Substitutions in a minibinder against ribonuclease P protein component 3

The target is ribonuclease P protein component 3: MNFYDFHIHSQFSEGGSSIEDITKRANLLGFKGICIAENLKNLNKIKSLRKNVLEVSEKMGIAILIGFEAETAEELKKLVGVRREYDVLLVKGYDLDLNRKAVQTKEVDILTHPEFNRKDSGFNHVMARLASKNNVAIEINFREILTSSKNTRSYICHNIRENIRLCKKFKVPLIISSGAVSHWQLKDPKILMSMGCLLDLELNEAKKALSETPMNIIKMIKERQSKEWIRPGVKIVR

The starting design is a 78-residue minibinder: SEEELDRLMRELASLVREARASNDLKEMDEIEIEVFSRIMMIVKLVGASEEDKNQLMDIFLDANLEKVEEVERQEANQ

Structure prediction before any mutation:
Amino acid sequence: MNFYDFHIHSQFSEGGSSIEDITKRANLLGFKGICIAENLKNLNKIKSLRKNVLEVSEKMGIAILIGFEAETAEELKKLVGVRREYDVLLVKGYDLDLNRKAVQTKEVDILTHPEFNRKDSGFNHVMARLASKNNVAIEINFREILTSSKNTRSYICHNIRENIRLCKKFKVPLIISSGAVSHWQLKDPKILMSMGCLLDLELNEAKKALSETPMNIIKMIKERQSKEWIRPGVKIVR
Amino acid sequence: SEEELDRLMRELASLVREARASNDLKEMDEIEIEVFSRIMMIVKLVGASEEDKNQLMDIFLDANLEKVEEVERQEANQ
């Protein structure tokens, strides 16, 4: 089974590791592909980033996707406007209005940790219906749990469990990621699956969150980037 | 049973100590998998409450966090 980690930060953003070090670690752990999440301010560097990514991907034999993580509604609007220039569109979860906009936006692939830095879950049944309709995946982020204090961890886990319950009820795709800010924080897929199970996922659901959900996002990327694709069954350019 | 749970908890603590003592990433990864295997056995066997699952999470994550922080600190000092 092919496993993916779609939320990793390199030294080009909030992380401390090179793309090469991250990719070596991901390859050792048996991941088939990864996504490096970048800030919008680095969009002007996309050409050099793609060159670096392609070099490392060819050397290591592992797929490397370039994602951008919107942190405001303005950033989200800008990234939607240039949707074909990168692979994965993430929205940084925490702000309720932004969380809501993310699940309303069909171009968004992932709403990250909607409960982050909140007392509540940051997510509700209306948002779950919208996420399901728009095929927006809701993230379970390992780093949020890893770096939490004991005083807040049970609280964070409770909120994640509530979001999982809603996603299961409304058939919202779930994605599990490391959230790594260094290559040391990447985790074996079995560990990530087990964390999901401690958060009340069934084992098959945890597997889908590391394989099927990322693979469906990759499929949508390929459809979006076809030069000749306008909509199913229609081609204009030869 | 309480006796079986106590034994599994002691085995878990021993595996966590072994992971913290390791300096080899592959060895650490393998021990971490064994740690989570024991955690899942405990949860399934005794039907752990939400609070018990949180405690099991805490045991692993606190030990793992200390190791990750130490390695990151060592790399930053190079």

The binder's second and third helices lie across a mostly helical site. The target offers nonpolar surface at Phe142, Leu146, Ile191, Met195 and Leu198, an aromatic ring at Trp184, and charged groups including Arg25, Arg153, Arg161, Lys187 and Asp200. All structures and binding outcomes here are computed rather than measured.

Round 1 makes Phe60Tyr in the binder's third helix. The resulting complex is likely far tighter than with the starting design. Phe60 has no consistent partner, whereas the tyrosine, with its added hydroxyl, hydrogen bonds to target Lys187. That bond may help seat the helix in this version of the binder, though packing also changes at binder Met40, Met57 and Leu61, so it need not be the whole cause. Tyr60 is carried forward.

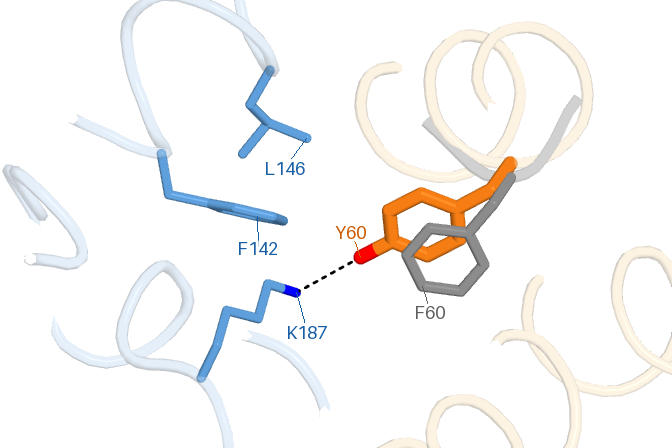
Phe60Tyr, with the old side chain in gray, the new one in orange, and target Phe142, Leu146 and Lys187 in blue. Here and below, any dashes link polar atoms that lie close in one sampled model; the description keeps to bonds found in a majority of the models.

Round 2 tries Leu65Phe, further along that helix. Under this substitution, predicted affinity hardly moves. The leucine only grazes target Leu146 and the phenylalanine finds no lasting partner, so there seems little to gain or lose. Leu65 stays.

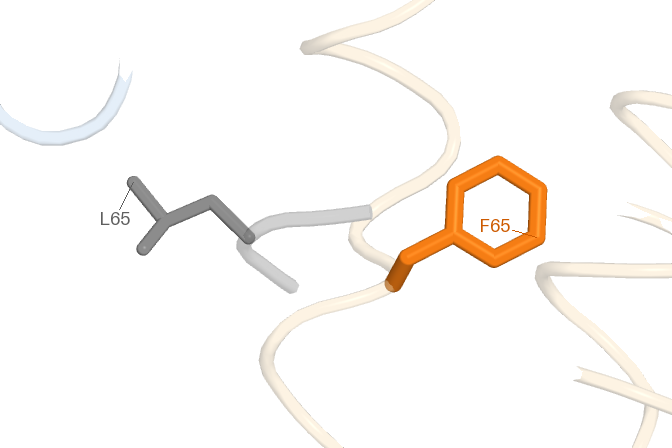
Leu65Phe, with the old binder overlaid on the new pose.

Round 3 is Tyr60Leu. All told, this variant is predicted to bind far more weakly than the running best. Leucine rests against target Ile191 and Met195 but cannot hydrogen bond to Lys187. The binder shifts, and its Glu32 loses a salt bridge to that same lysine. Position 60 may need an aromatic ring to hold the arrangement, and Tyr60 remains.

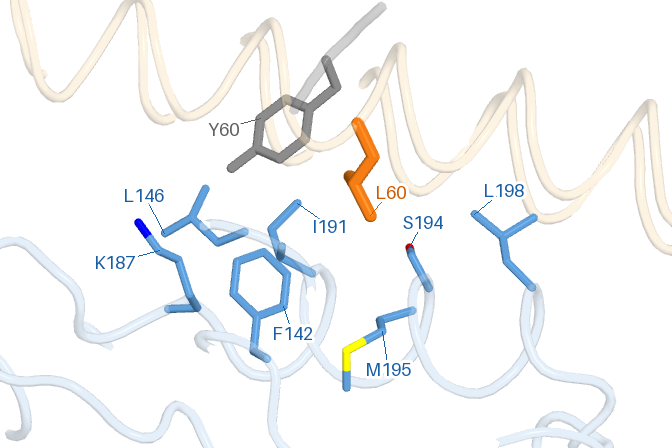
Tyr60Leu among target residues including Lys187, Ile191 and Met195.

Round 4 places Val71Lys late in the third helix. In this model, it appears to leave the binder worse at binding. Both side chains lie against target Trp184, so the contacts give no clear cause, though a charge may be less comfortable there than a nonpolar group. The lysine is dropped.

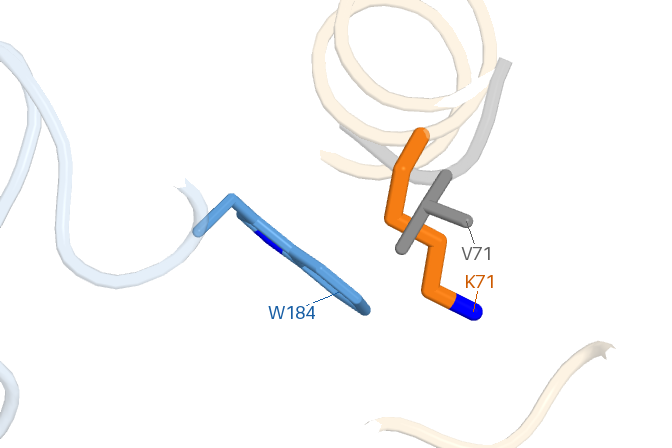
Val71Lys beside target Trp184.

Round 5 combines Ile33Ala in the second helix with Leu61Ile in the third. The complex is likely much looser than with the running best. Alanine loses the isoleucine's hold on target Asp188 and Ile191, while Ile61 keeps the leucine's partners and adds target Phe142. The binder moves, and its Phe36 comes away from target Ile191, Met195 and Leu198. Lost bulk at position 33 is a plausible cause, but the pair cannot be separated. Neither is kept.

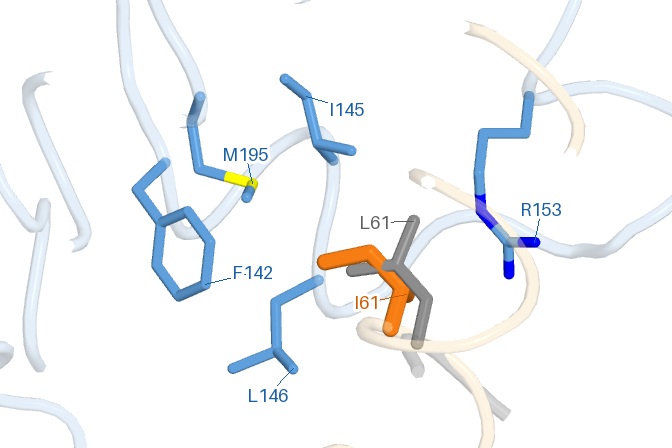
Leu61Ile with target Phe142, Ile145, Leu146, Arg153 and Met195.

Round 6 brings Glu75His, near the binder's C terminus. Under it, modelled affinity moves upward. The glutamate only brushes target His183 and Trp184, whereas histidine settles against Ser182, and binder Val68 and Val71 pick up target Thr147 and Gln185, respectively. A largely neutral ring may fit this edge better than a carboxylate. His75 joins the running best.

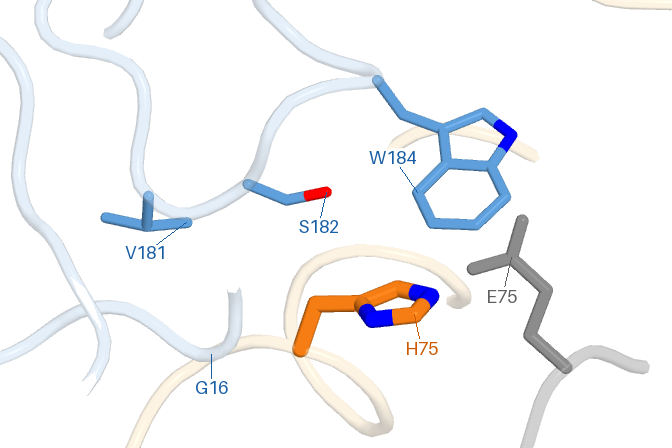
Glu75His near target Gly16, Val181, Ser182 and Trp184, with the old binder overlaid on the new pose.

Round 7 pairs Glu50His and Val71Leu, toward opposite ends of the third helix. All told, the variant is expected to bind more strongly. Glu50 sits near target Asp200, an acid beside an acid. Histidine replaces that likely repulsion with a hydrogen bond and still leans on target Arg161. The longer Leu71 meets target Trp184, where valine touches Gln185. Either substitution could supply the gain, and both are carried forward.

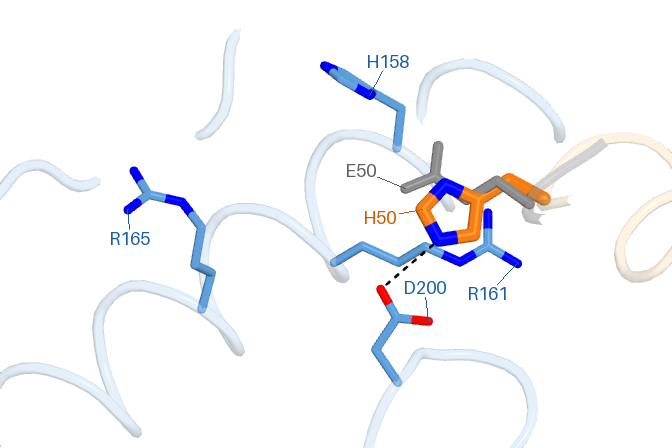
Glu50His with target His158, Arg161, Arg165 and Asp200.

Round 8 makes Asn54Gly and Leu71Met, both in the third helix. In this model, they appear to leave the design a poorer binder. Glycine gives up the asparagine's hydrogen bond to target Arg161 and generally destabilizes helices, while methionine stays on target Trp184. That points toward position 54 without isolating it. Both are discarded.

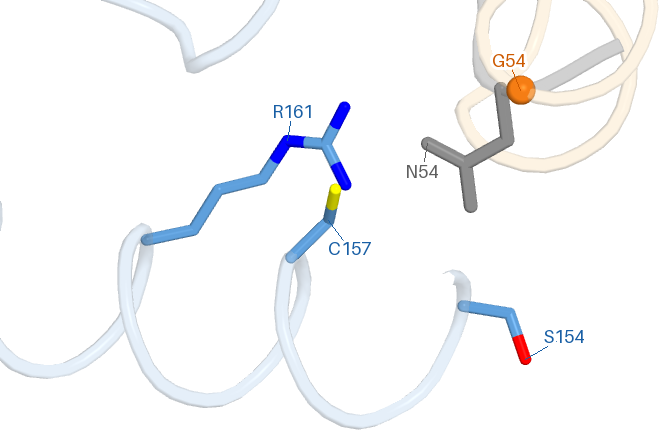
Asn54Gly facing target Ser154, Cys157 and Arg161.

Round 9 tries Phe36Leu in the second helix with Val68Ile in the third. The complex is likely about as tight as with the running best. Leu36 retains target Ile191 and Ser194 but no longer reaches Met195 or Leu198, and Ile68 touches target Trp184 and Gln185 just as valine does. Binder Leu61 picks up Met195, perhaps compensating. The running best stands.

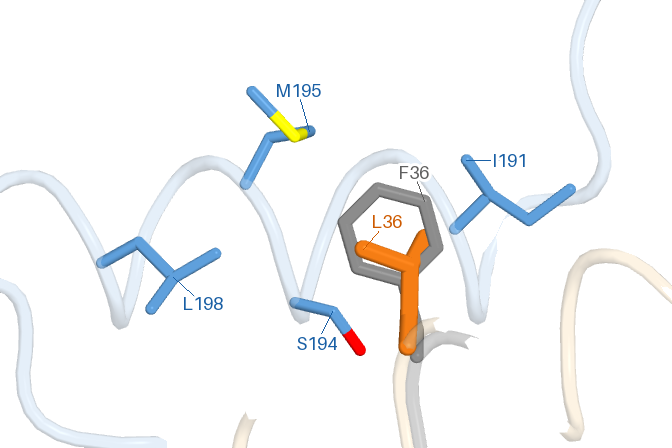
Phe36Leu with target Ile191, Ser194, Met195 and Leu198.

Round 10 combines Leu65His and Leu71Val. Under the pair, computed affinity falls sharply. Leu65 by now sits against target Leu146 and Thr147, which histidine only skims, while valine keeps contact with target Trp184. Binder Asn64 also loses its hydrogen bond to target Lys187. A polar ring may cover Leu146 poorly, but shortening residue 71 could contribute too. Both leucines stay.

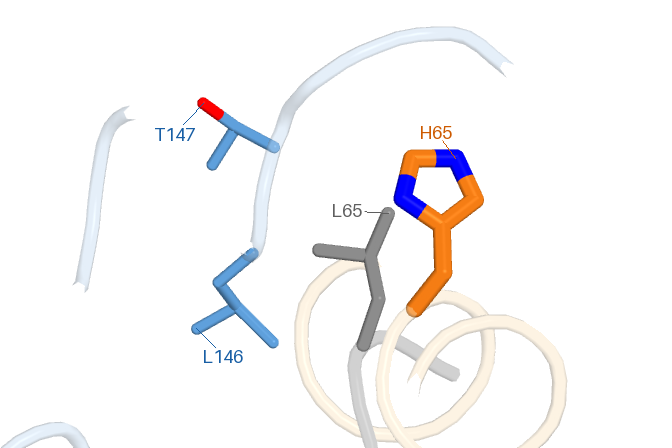
Leu65His beside target Leu146 and Thr147.

Round 11 reverses a charge in the third helix with Glu72Lys. All told, the variant is predicted to bind much more weakly. The glutamate hydrogen bonds to target Ser182 and Gln185 and lies against Trp184, whereas lysine keeps only a glancing touch on the tryptophan. The Asn64 bond to target Lys187 goes as well. This spot seems to need a hydrogen bond acceptor, which lysine's side chain lacks, and Glu72 is retained.

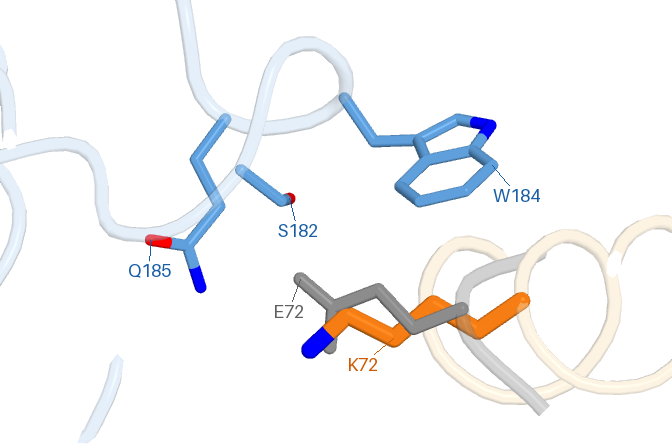
Glu72Lys with target Ser182, Trp184 and Gln185.

Round 12 joins Leu65Phe to the reversion His75Glu. In this model, the pair appears to weaken binding. Phenylalanine keeps the leucine's contacts with target Leu146 and Thr147. Glutamate exchanges the histidine's packing against target Trp184 for a hydrogen bond, but comes close to target Asp21. Repulsion there would fit round 6, although the substitutions are not separated here. Neither is adopted.

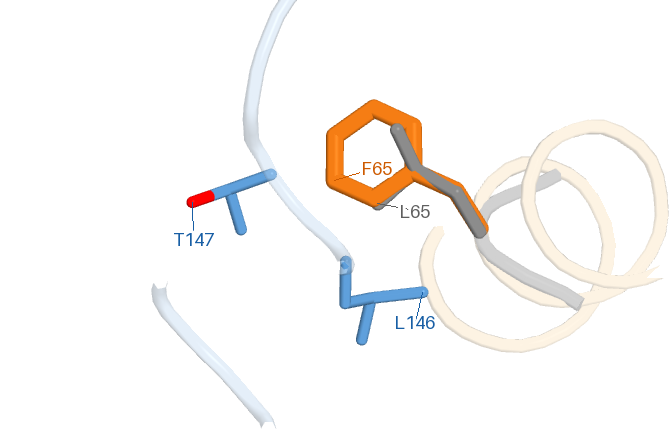
Leu65Phe beside target Leu146 and Thr147.

Round 13 is the reversion Tyr60Phe. The complex is likely little different in strength from the running best. The hydrogen bond to target Lys187 disappears, and the ring instead meets target Phe142. Taken with round 3, this suggests that the ring matters more than the hydroxyl. The large effect in round 1 may reflect a setting in which phenylalanine has no partner. Tyr60 stays.

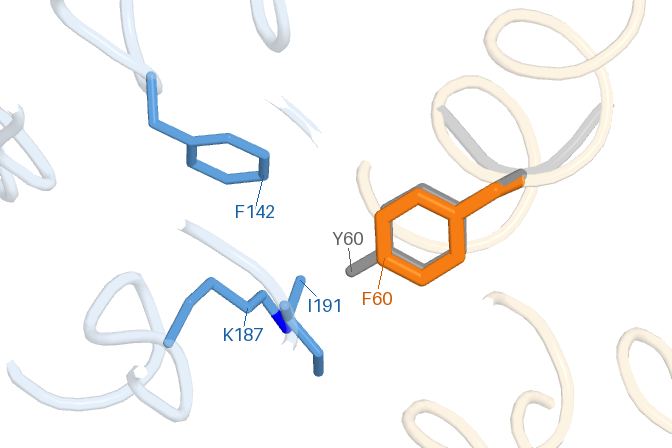
Tyr60Phe with target Phe142, Lys187 and Ile191.

Round 14 puts Leu25Glu in the binder's second helix. Under it, expected affinity is essentially unchanged. Leucine rests on target Arg25 and Trp184, while glutamate makes only faint contact with those residues and Leu28, forming no salt bridge. The leucine's packing apparently contributes little, but it is left in place.

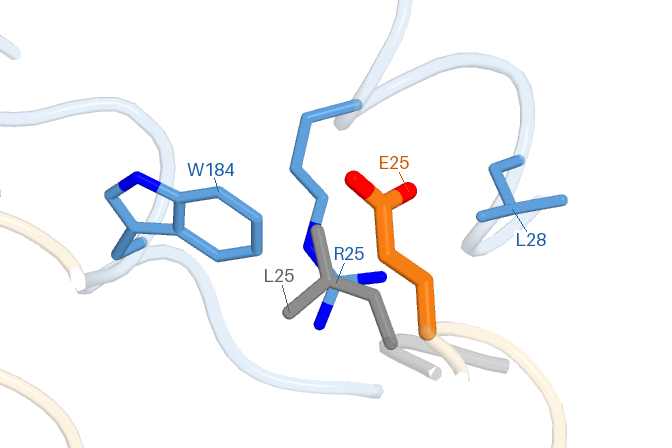
Leu25Glu near target Arg25, Leu28 and Trp184.

Round 15 takes Phe36Leu alone. All told, the variant is predicted to bind about as well as the running best. Leucine keeps target Ser194 and lets go of Ile191, Met195 and Leu198. Binder Tyr60 trades its Lys187 bond for contact with Ile191, and binder Leu61 reaches Met195, so these residues may cover for the missing ring. Phe36 is kept.

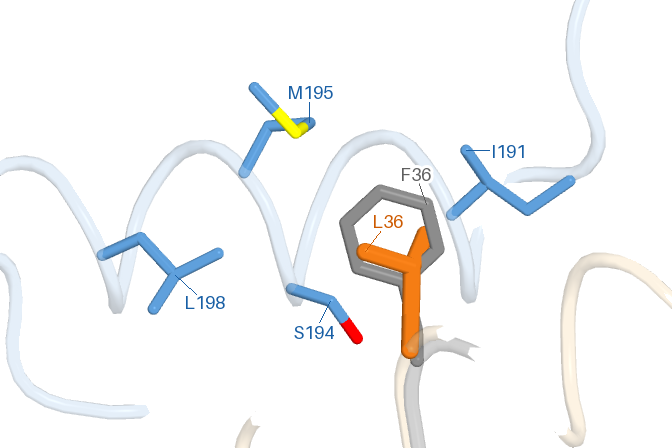
Phe36Leu facing target Ile191, Ser194, Met195 and Leu198.

The overall best is the round 7 design, carrying Glu50His, Phe60Tyr, Val71Leu and Glu75His. Its interface is modelled with confidence, and it is predicted to bind far better than the start.

Its sequence is: SEEELDRLMRELASLVREARASNDLKEMDEIEIEVFSRIMMIVKLVGASHEDKNQLMDIYLDANLEKVEELERQHANQ

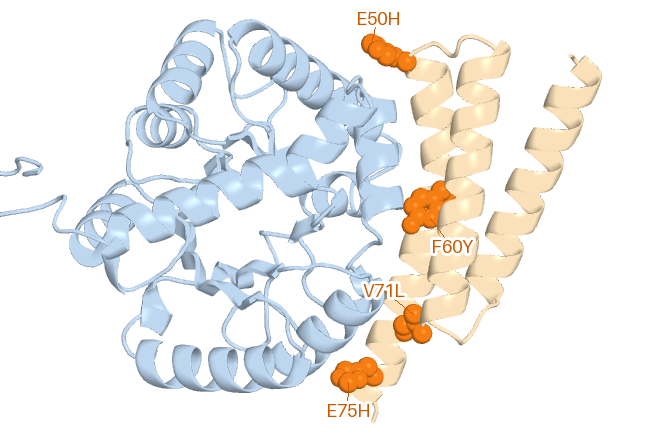
The final complex, with the target in pale blue, the binder in pale orange, and side chains that differ from the start as orange spheres.

For this target, the predictions favor a nonpolar binder face with well-matched polar groups around it. The clearest preferences are an aromatic ring at binder position 60, near target Lys187 and Phe142, and an acceptor such as Glu72 for target Ser182 and Gln185. Around target Trp184, they favor histidine over glutamate at binder position 75 and a nonpolar side chain at 71. Paired substitutions suggest, less firmly, keeping binder Ile33 against target Ile191, Asn54 against Arg161, His50 beside Asp200, and a hydrophobic residue at 65 over Leu146.

Binder positions 25 and 36 tolerate the replacements tried, despite their visible contacts. The predictions argue against lysine at 71 or 72 and leucine at 60 and, more tentatively, against stripping the side chains at 33 or 54 or placing an acid near target Asp21 or Asp200.